A minibinder against a bacterial protein-glutamate methylesterase

The starting design, an 86-residue minibinder, lay against a protein-glutamate methylesterase from Pseudomonadota, using two strands for backbone pairing and its helices for side-chain packing. All structures and outcomes here were computed, so they are plausible predictions that no experiment has checked.

Target sequence: MTVVEANDGMEVKKGHAYLAPGNFHLAIRRRGHAYICRVTHTEKVNRHRPSVDVLFDSMVKEVGKHATGVILTGMGADGAPGLLRMREAGSHTIGQDEASSVVYGMPRAARELGAVEFELPLCKVASKMLRLSSKPKP

Starting design: QDPLDELFKKHGRAYLLKNPLDDELIAFAGDNGDEGDDELRAAAARAAAESDETVEEAAERLRRKRRENQVEFMRLVIEEYEKLQQ

Co-folded model of the target and the binder:
């Protein structure tokens, strides 16, 4: 599995994770039968750049229901509304629980909005999200 | 030992993954501790009042802990992926 900093125009490849560069927004865009990363320097959203809501809203727009959103420990509330919109679009949603959170800000905000389908400790999130977005394994 | 830590020093607030098993997309939100803001300073001041740390020391510890959460999570994702590939 490969983990990289996203650049604008990168194709989203199987088994790759793409991290938003600091001070830039990350979004996904459909290009034919593939998805590409969009990395932009537009204005801050929710006082953040990257803003989580920018990424999550792009998932709603470009992917629809065949996606999973995950909100982990963090300060503030950025991402909570976008995660709700992902859930409303039919995506699965996971929030890190309070006991495992360093800062129970963003996941608490998401839970209070009703955006979190599964609330889990950090150590269980990875297995859950891979099983939700793939065919169950015995 | 530190390639993920180096990535998450600058990144990790928002990221995405294409699931290797079914091509579905997973989007993530976290806090890498890289952004300085009033909320971090307030949390650091409260932590410093309960310890021998200065406000700056508490802020650095909180930034590192939040980054470590993201690094730990990504390591768990990699481990789970490798188990599923067997």
């Amino acid at each position: 599995m490969t983990v990289v900093e996203a650049n604008d125009g990168m194709e989203v490849k199987k088994g790759h994770a793409y991290l938003a560069p600091g001070n830039f927004h990350l979004a996904i865009r459909r290009r034919g039968h593939a998805y590409i990363c969009r990395v932009t320097h537009t204005e801050k959203v929710n006082r953040h750049r990257p803003s989580v809501d920018v990424l999550f809203d792009s998932m709603v727009k470009e992917v629809g229901k065949h996606a999973t959103g995950v909100i982990l420990t963090g300060m503030g509330a950025d991402g909570a509304p976008g995660l709700l919109r992902m859930r409303e679009a039919g995506s699965h949603t996971i929030g890190q629980d309070e006991a495992s959170s360093v800062v129970y800000g963003m996941p608490r905000a998401a839970r209070e909005l009703g955006a979190v389908e599964f609330e889990l400790p950090l150590c269980k999130v990875a297995s859950k999200m891979l099983r939700l977005s793939s065919k169950p394994k015995p | 030992q530190d390639p993920l830590d180096e990535l998450f020093k600058k990144h990790g607030r928002a990221y995405l993954l294409k699931n290797p098993l079914d091509d579905e997309l997973i989007a993530f939100a976290g806090d890498n501790g890289d952004e300085g803001d009033d909320e971090l300073r307030a949390a650091a001041a409260r932590a410093a009042a309960e310890s021998d740390e200065t406000v700056e020391e508490a802020a650095e510890r909180l930034r590192r802990k939040r980054r470590e959460n993201q690094v730990e999570f990504m390591r768990l994702v990699i481990e789970e992926y490798e188990k599923l590939q067997q």

The binder's first strand paired with the target's Y18 and A20, and its second with the target's T68, V70 and L72. Its first helix rested on the target's V3 and L19, while its third ran from the target's V102 across L122 and M129 to M1. Each trial edited the parent sequence, meaning the best design up to that point.

Trial 1, H11S+L16V, gave a better predicted binder and became the parent sequence. In the binder's loop after the first helix, H11 had hydrogen-bonded to the target's E5, A20 and G22. The smaller serine only touched the target's L19, but the binder's neighbouring G12 gained a backbone hydrogen bond to the target's A20. On the first strand, V16 kept the pairing with the target's Y18 and traded packing on V12 and L26 for I28. Valine favours strands, so better pairing may have contributed, though the two edits were not separated.

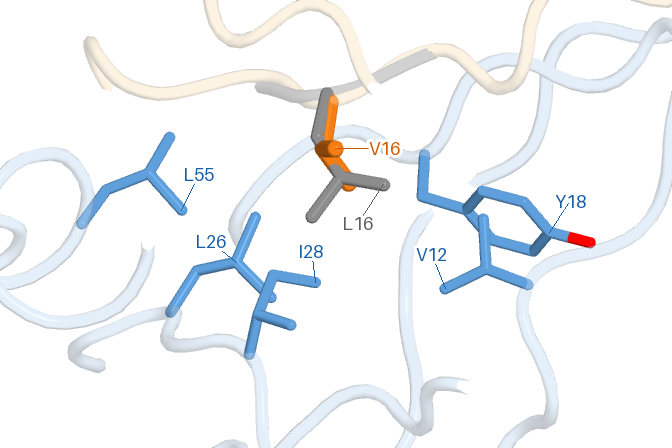
L16V beside the target's V12, Y18, L26 and I28, with the old side chain gray, the new one orange and target residues blue. Here and below, any dashes link polar atoms that lie close in one sampled model; only those that persist from model to model count as bonds in the text.

Trial 2, L17A+A29P+L40I, was predicted to impair binding. Shortening the binder's L17 removed its packing on the target's M1, while I40 in the second helix touched the target's M75 as leucine had. On the second strand, P29 added contact with the target's F56 but lost the backbone hydrogen bond to V70. Proline has no amide hydrogen to donate, which made it a likely contributor to the loss.

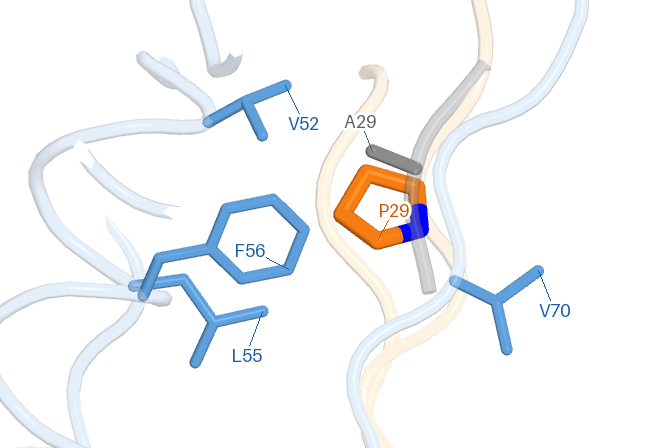
A29P with the target's V52, F56 and V70.

In trial 3, K65R+N69Q left predicted binding about the same. Both positions lay in the binder's third helix. R65 gave up lysine's contact with the target's V102. The longer Q69 still packed on the target's T73 and V102 and reached L122, but lost the hydrogen bond to Q96. These changes were either minor or offset one another.

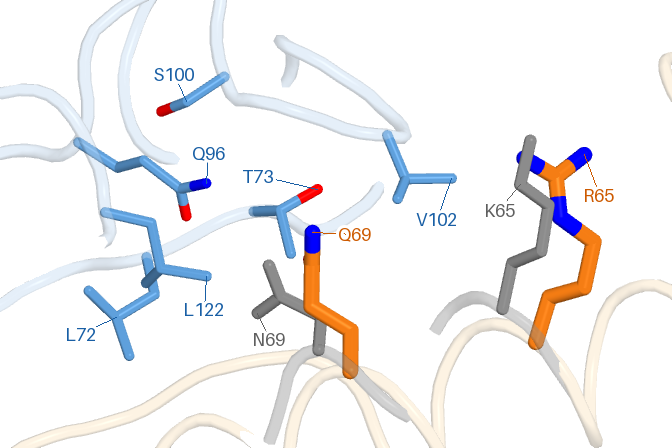
K65R+N69Q near the target's T73, Q96, V102 and L122.

Trial 4, Y15G+D22S+Q70L, brought a predicted gain, and all three edits were carried forward. Glycine removed the first-strand tyrosine's packing on the target's L19. In the loop between the binder's strands, aspartate had simply rested on the target's S133, whereas S22 hydrogen-bonded to its backbone and touched S134. L70, like the glutamine before it, scarcely reached the target. The binder's E24 also gained a salt bridge to the target's K137, and its L25 a backbone bond to H66. A better seating of the loop and second strand could explain the gain.

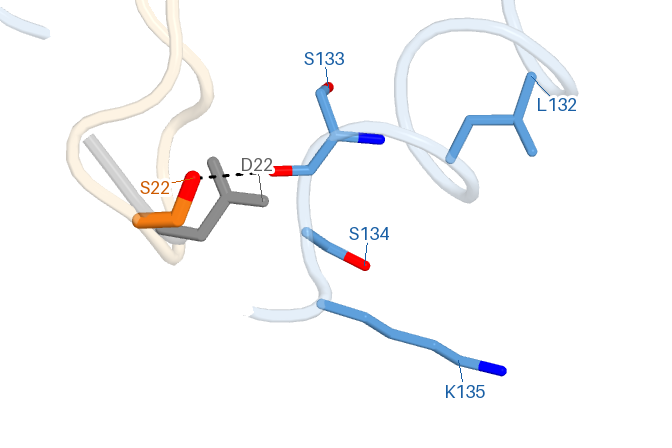
D22S beside the target's L132, S133 and S134.

Trial 5, R13H+Y81N, made no appreciable difference to predicted binding. The binder's loop residue R13 had hydrogen-bonded to the target's H48 and P50 and formed a salt bridge with D78, and histidine held none of these. In the third helix, N81 stayed on the target's M1 but lost tyrosine's contacts with G15. The contacts did not readily explain why so much could be given up at no evident cost.

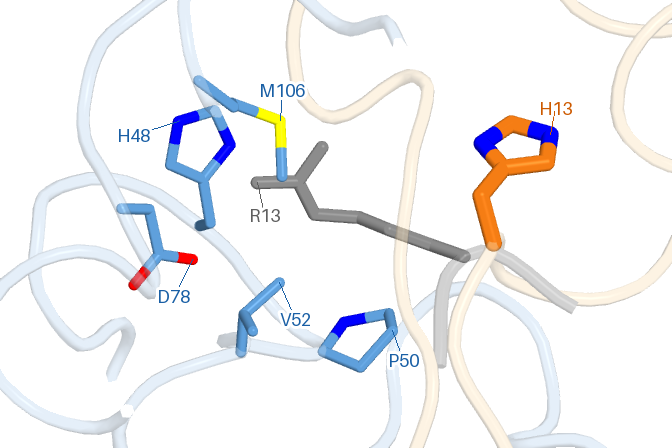
R13H with the target's H48, P50 and D78.

Trial 6, R66M+I78Q, was predicted to improve binding and supplied the new parent sequence. Both edits lay in the binder's third helix. Arginine had packed on the target's V102 and V103, while methionine lay against M75 and V102, an uncharged side chain on a nonpolar patch. Q78 kept isoleucine's packing on the target's M1 and added a hydrogen bond to its backbone. Either change could have helped.

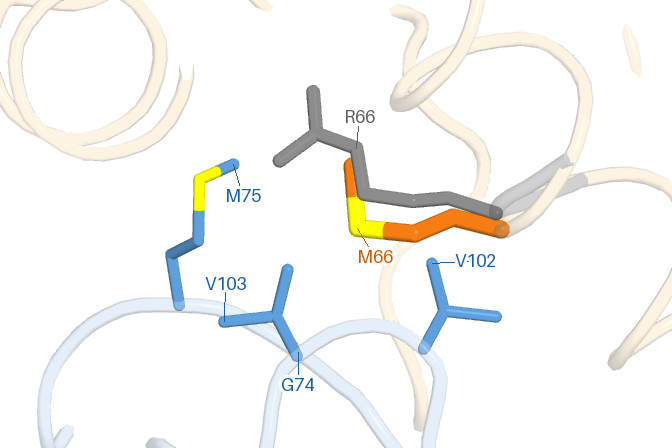
R66M among the target's M75, V102 and V103.

Trial 7, K18P+N19G+N69Q, produced a poorer predicted binder. At the end of the binder's first strand, P18 still packed around the target's V12 and K14. N19 had hydrogen-bonded to the backbone of the target's M129, L130 and L132, at the end of a helix, and glycine replaced this with a backbone bond to K14. Q69 kept the bond to the target's Q96 and added others to S100 and V102. Since N69Q had appeared in trial 3 without a net loss, the strand edits were the likelier cause.

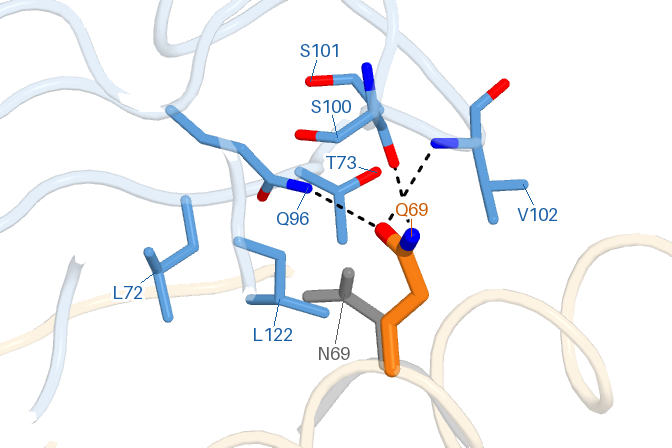
N69Q near the target's T73, Q96, S100 and V102.

With D5E+L62I in trial 8, predicted binding was essentially unchanged. Neither acid at position 5 of the binder's first helix held a contact with the target, and both leucine and isoleucine at position 62 only grazed the target's V102 and V103. These conservative swaps lay at the margin of the interface.

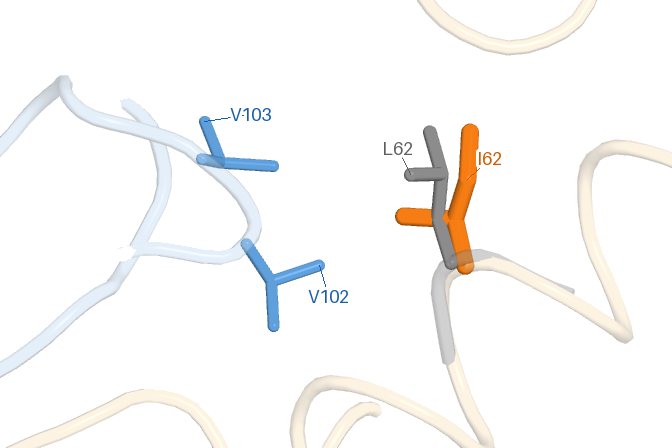
L62I with the target's V102 and V103.

Trial 9, D23Y+N69W, caused a large predicted loss. At the start of the binder's second strand, tyrosine still touched the target's K14 but could not keep aspartate's salt bridge to it. W69 packed on the target's S100, V102 and L122, leaving T73 and the bond to Q96. The binder's E35 also lost its hydrogen bonds to the target's H48 and R49. The bulky indole may have shifted the binder, although the lost charge pair could have mattered as much.

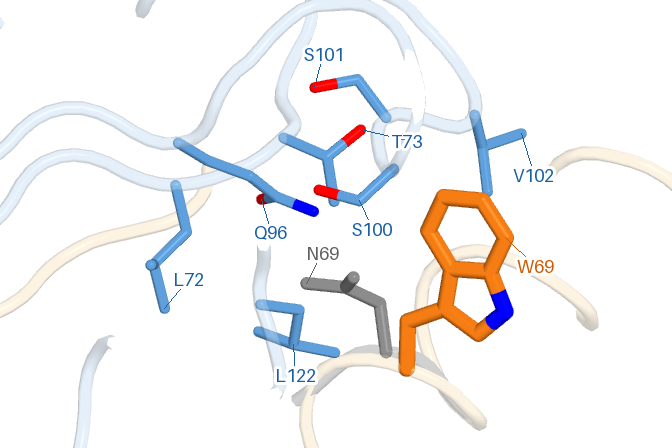
N69W among the target's T73, Q96, S100, V102 and L122.

Trial 10, K18Y+L21V, yielded neither a predicted gain nor a loss. The binder's Y18 kept lysine's packing on the target's V12 and K14, added K13, and made backbone bonds with G15 and H16. In the following loop, the shorter V21 left the target's R131 and only brushed L130. The added strand contacts brought no net benefit.

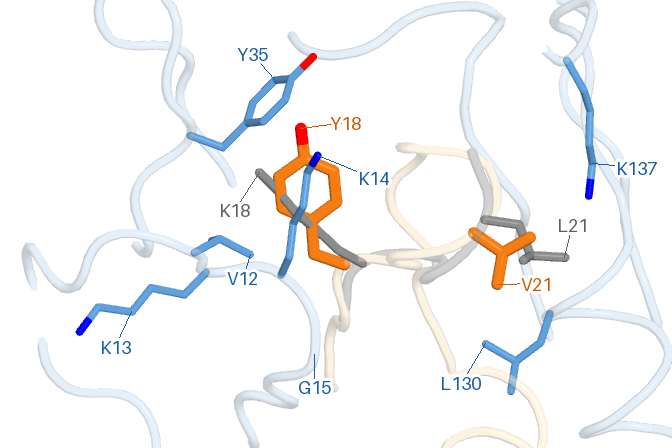
K18Y+L21V with the target's V12, K13, K14 and L130.

Predicted binding also held level in trial 11, L21I+L40M. The binder's I21 lost leucine's contact with the target's R131, again suggesting that this contact mattered little. M40 packed on the target's M75 as leucine had, so either nonpolar side chain seemed to serve.

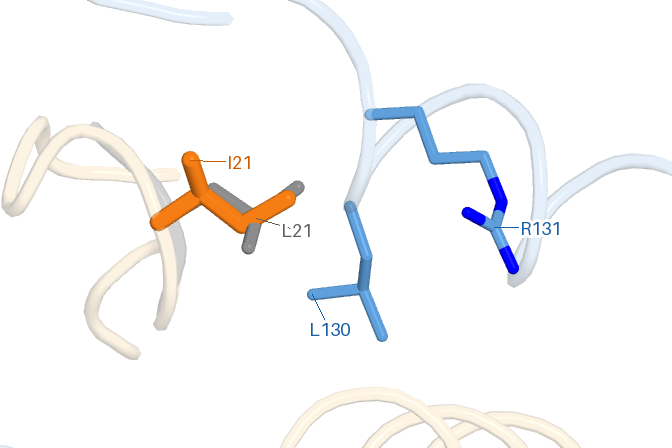
L21I near the target's L130 and R131.

Trial 12, A27Y+N69T, was a poorer predicted binder than the parent sequence. On the binder's second strand, A27 had fitted against the target's L55, F56 and M59. Tyrosine kept these contacts and the backbone pairing and reached the target's I28 and M86, but the binder's L25 lost its packing on I28 and M59, as though crowded out by the ring. T69 stayed on the target's T73 and L122 without bonding to Q96. That bond had also been lost in trial 3 at no net cost, so crowding was the more plausible explanation.

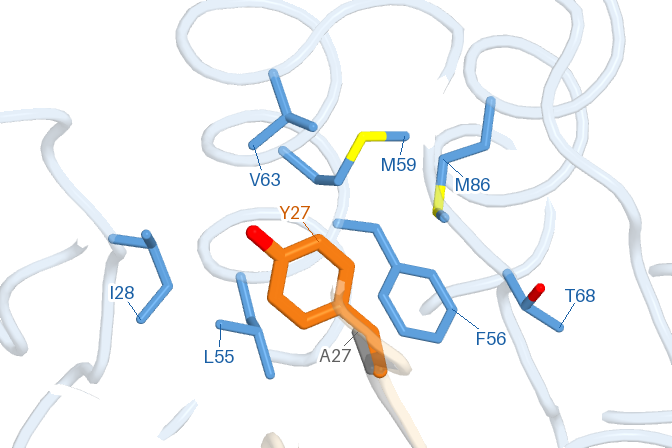
A27Y among the target's I28, L55, F56, M59 and M86.

A predicted loss followed from A14W+Q78I in trial 13. On the binder's first strand, W14 kept alanine's backbone bond to the target's A20 and added packing on residues including L26, P50, V52 and L55. Beside it, the binder's R13 lost its contacts with the target's H48 and D78, though trial 5 had tolerated that. Restoring I78 added contact with the target's V3 but removed the hydrogen bond to M1. The ring's bulk, the missing bond or both may have been responsible.

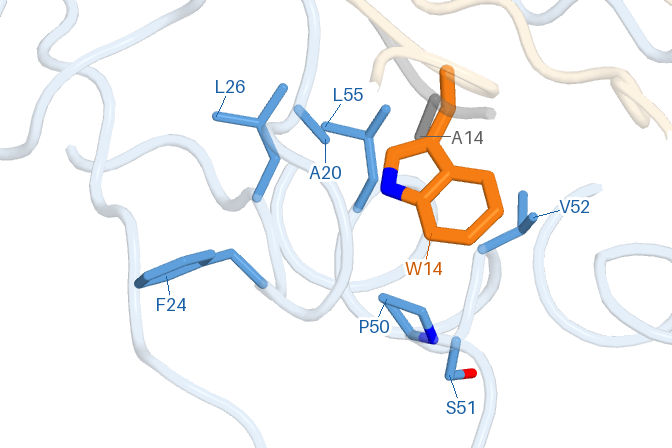
A14W with the target's L26, P50, V52 and L55.

Trial 14, G12A+N19E, was predicted to impair binding. In the binder's loop, A12 kept the backbone bond to the target's A20 and touched P50, while nearby contacts rearranged. E19 bonded to the target's S133 but lost asparagine's bonds to the backbone of M129, L130 and L132. An amide can donate hydrogen bonds to the free carbonyls at a helix end, which neither a carboxylate nor the glycine of trial 7 can do with a side chain. That explanation fitted both losses, although neither edit was tried alone.

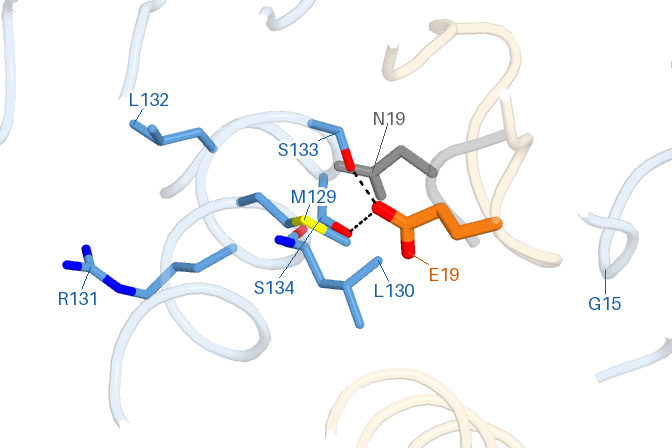
N19E beside the target's M129, L130, L132 and S133.

Trial 15, A29N+E35D, gave a predicted loss. The binder's N29 extended beyond alanine's contact with the target's V52 to I71, L72 and M106, placing a polar amide in nonpolar surroundings, and the binder's D31 lost its backbone bond to the target's T73. In the loop that followed, the shorter D35 held the target's H48 but no longer reached the backbone of R49. As in trial 2, replacing alanine may have disturbed the pairing around the second strand.

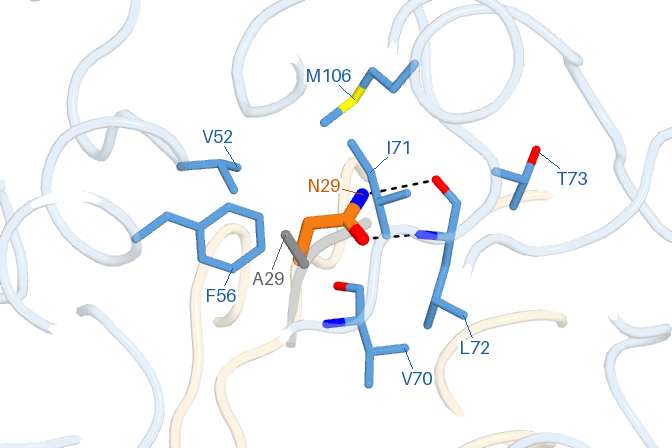
A29N among the target's V52, I71, L72, T73 and M106.

Trial 16, K10I+L84A, left predicted binding much as it was. Position 10 in the binder's first helix met the target's G22 through its backbone, and isoleucine preserved that bond. At the end of the third helix, A84 lost leucine's packing on the target's L130, apparently a dispensable contact.

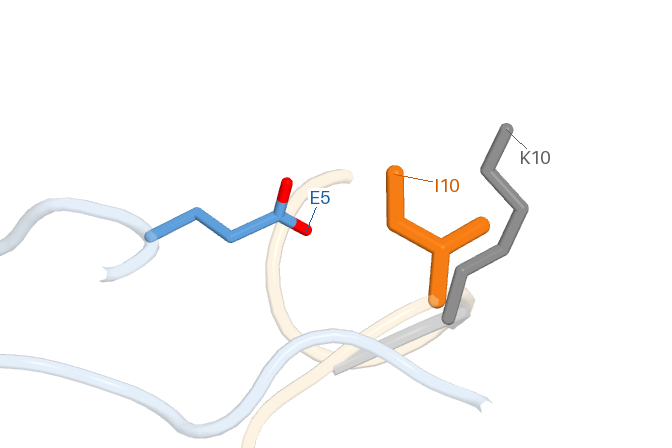
K10I near the target's E5.

The best design overall came from trial 6 and carried H11S+Y15G+L16V+D22S+R66M+Q70L+I78Q. It was a far better predicted binder than the starting design, and its interface was modelled with confidence.

Final design: QDPLDELFKKSGRAGVLKNPLSDELIAFAGDNGDEGDDELRAAAARAAAESDETVEEAAERLRRKMRENLVEFMRLVQEEYEKLQQ

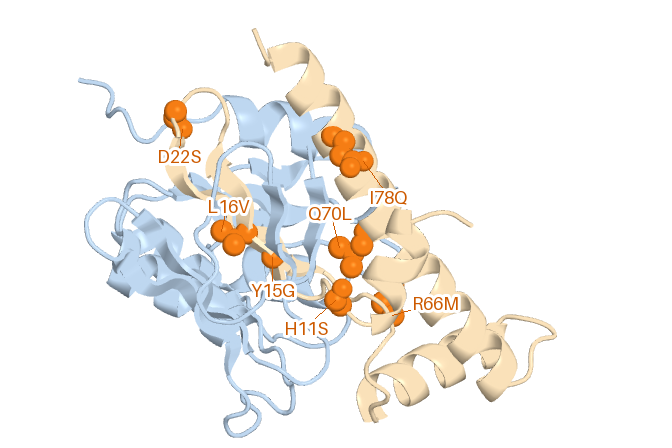
The whole final complex, with the target pale blue, the binder pale orange and the side chains that differ from the start as orange spheres.

For this target, the predictions favour a binder with two well-paired strands, one along the target's Y18 and A20 and the other along T68, V70 and L72. Because edits were made in groups, the preferences at single positions remain inferences. On the binder, they point to small residues at 12, 14, 27 and 29, and to the set of S11, G15, V16 and S22. They also favour an amide at binder position 19 for the helix end at the target's L130, an acid at 23 for the target's K14, and a modest amide at 69 near the target's T73 and Q96. Nonpolar side chains at binder positions 40 and 66 suit the target's M75 and V102, and glutamine at 78 can bond to the target's M1. The binder's F73 and V77, never varied, cover the nonpolar surface around the target's M129.

Binder positions 5, 10, 21, 62 and 84 appear permissive. The predictions argue against proline in the paired strands, a polar side chain at 29, and large aromatic rings at 14, 27 or 69, where added contacts came with poorer predicted binding.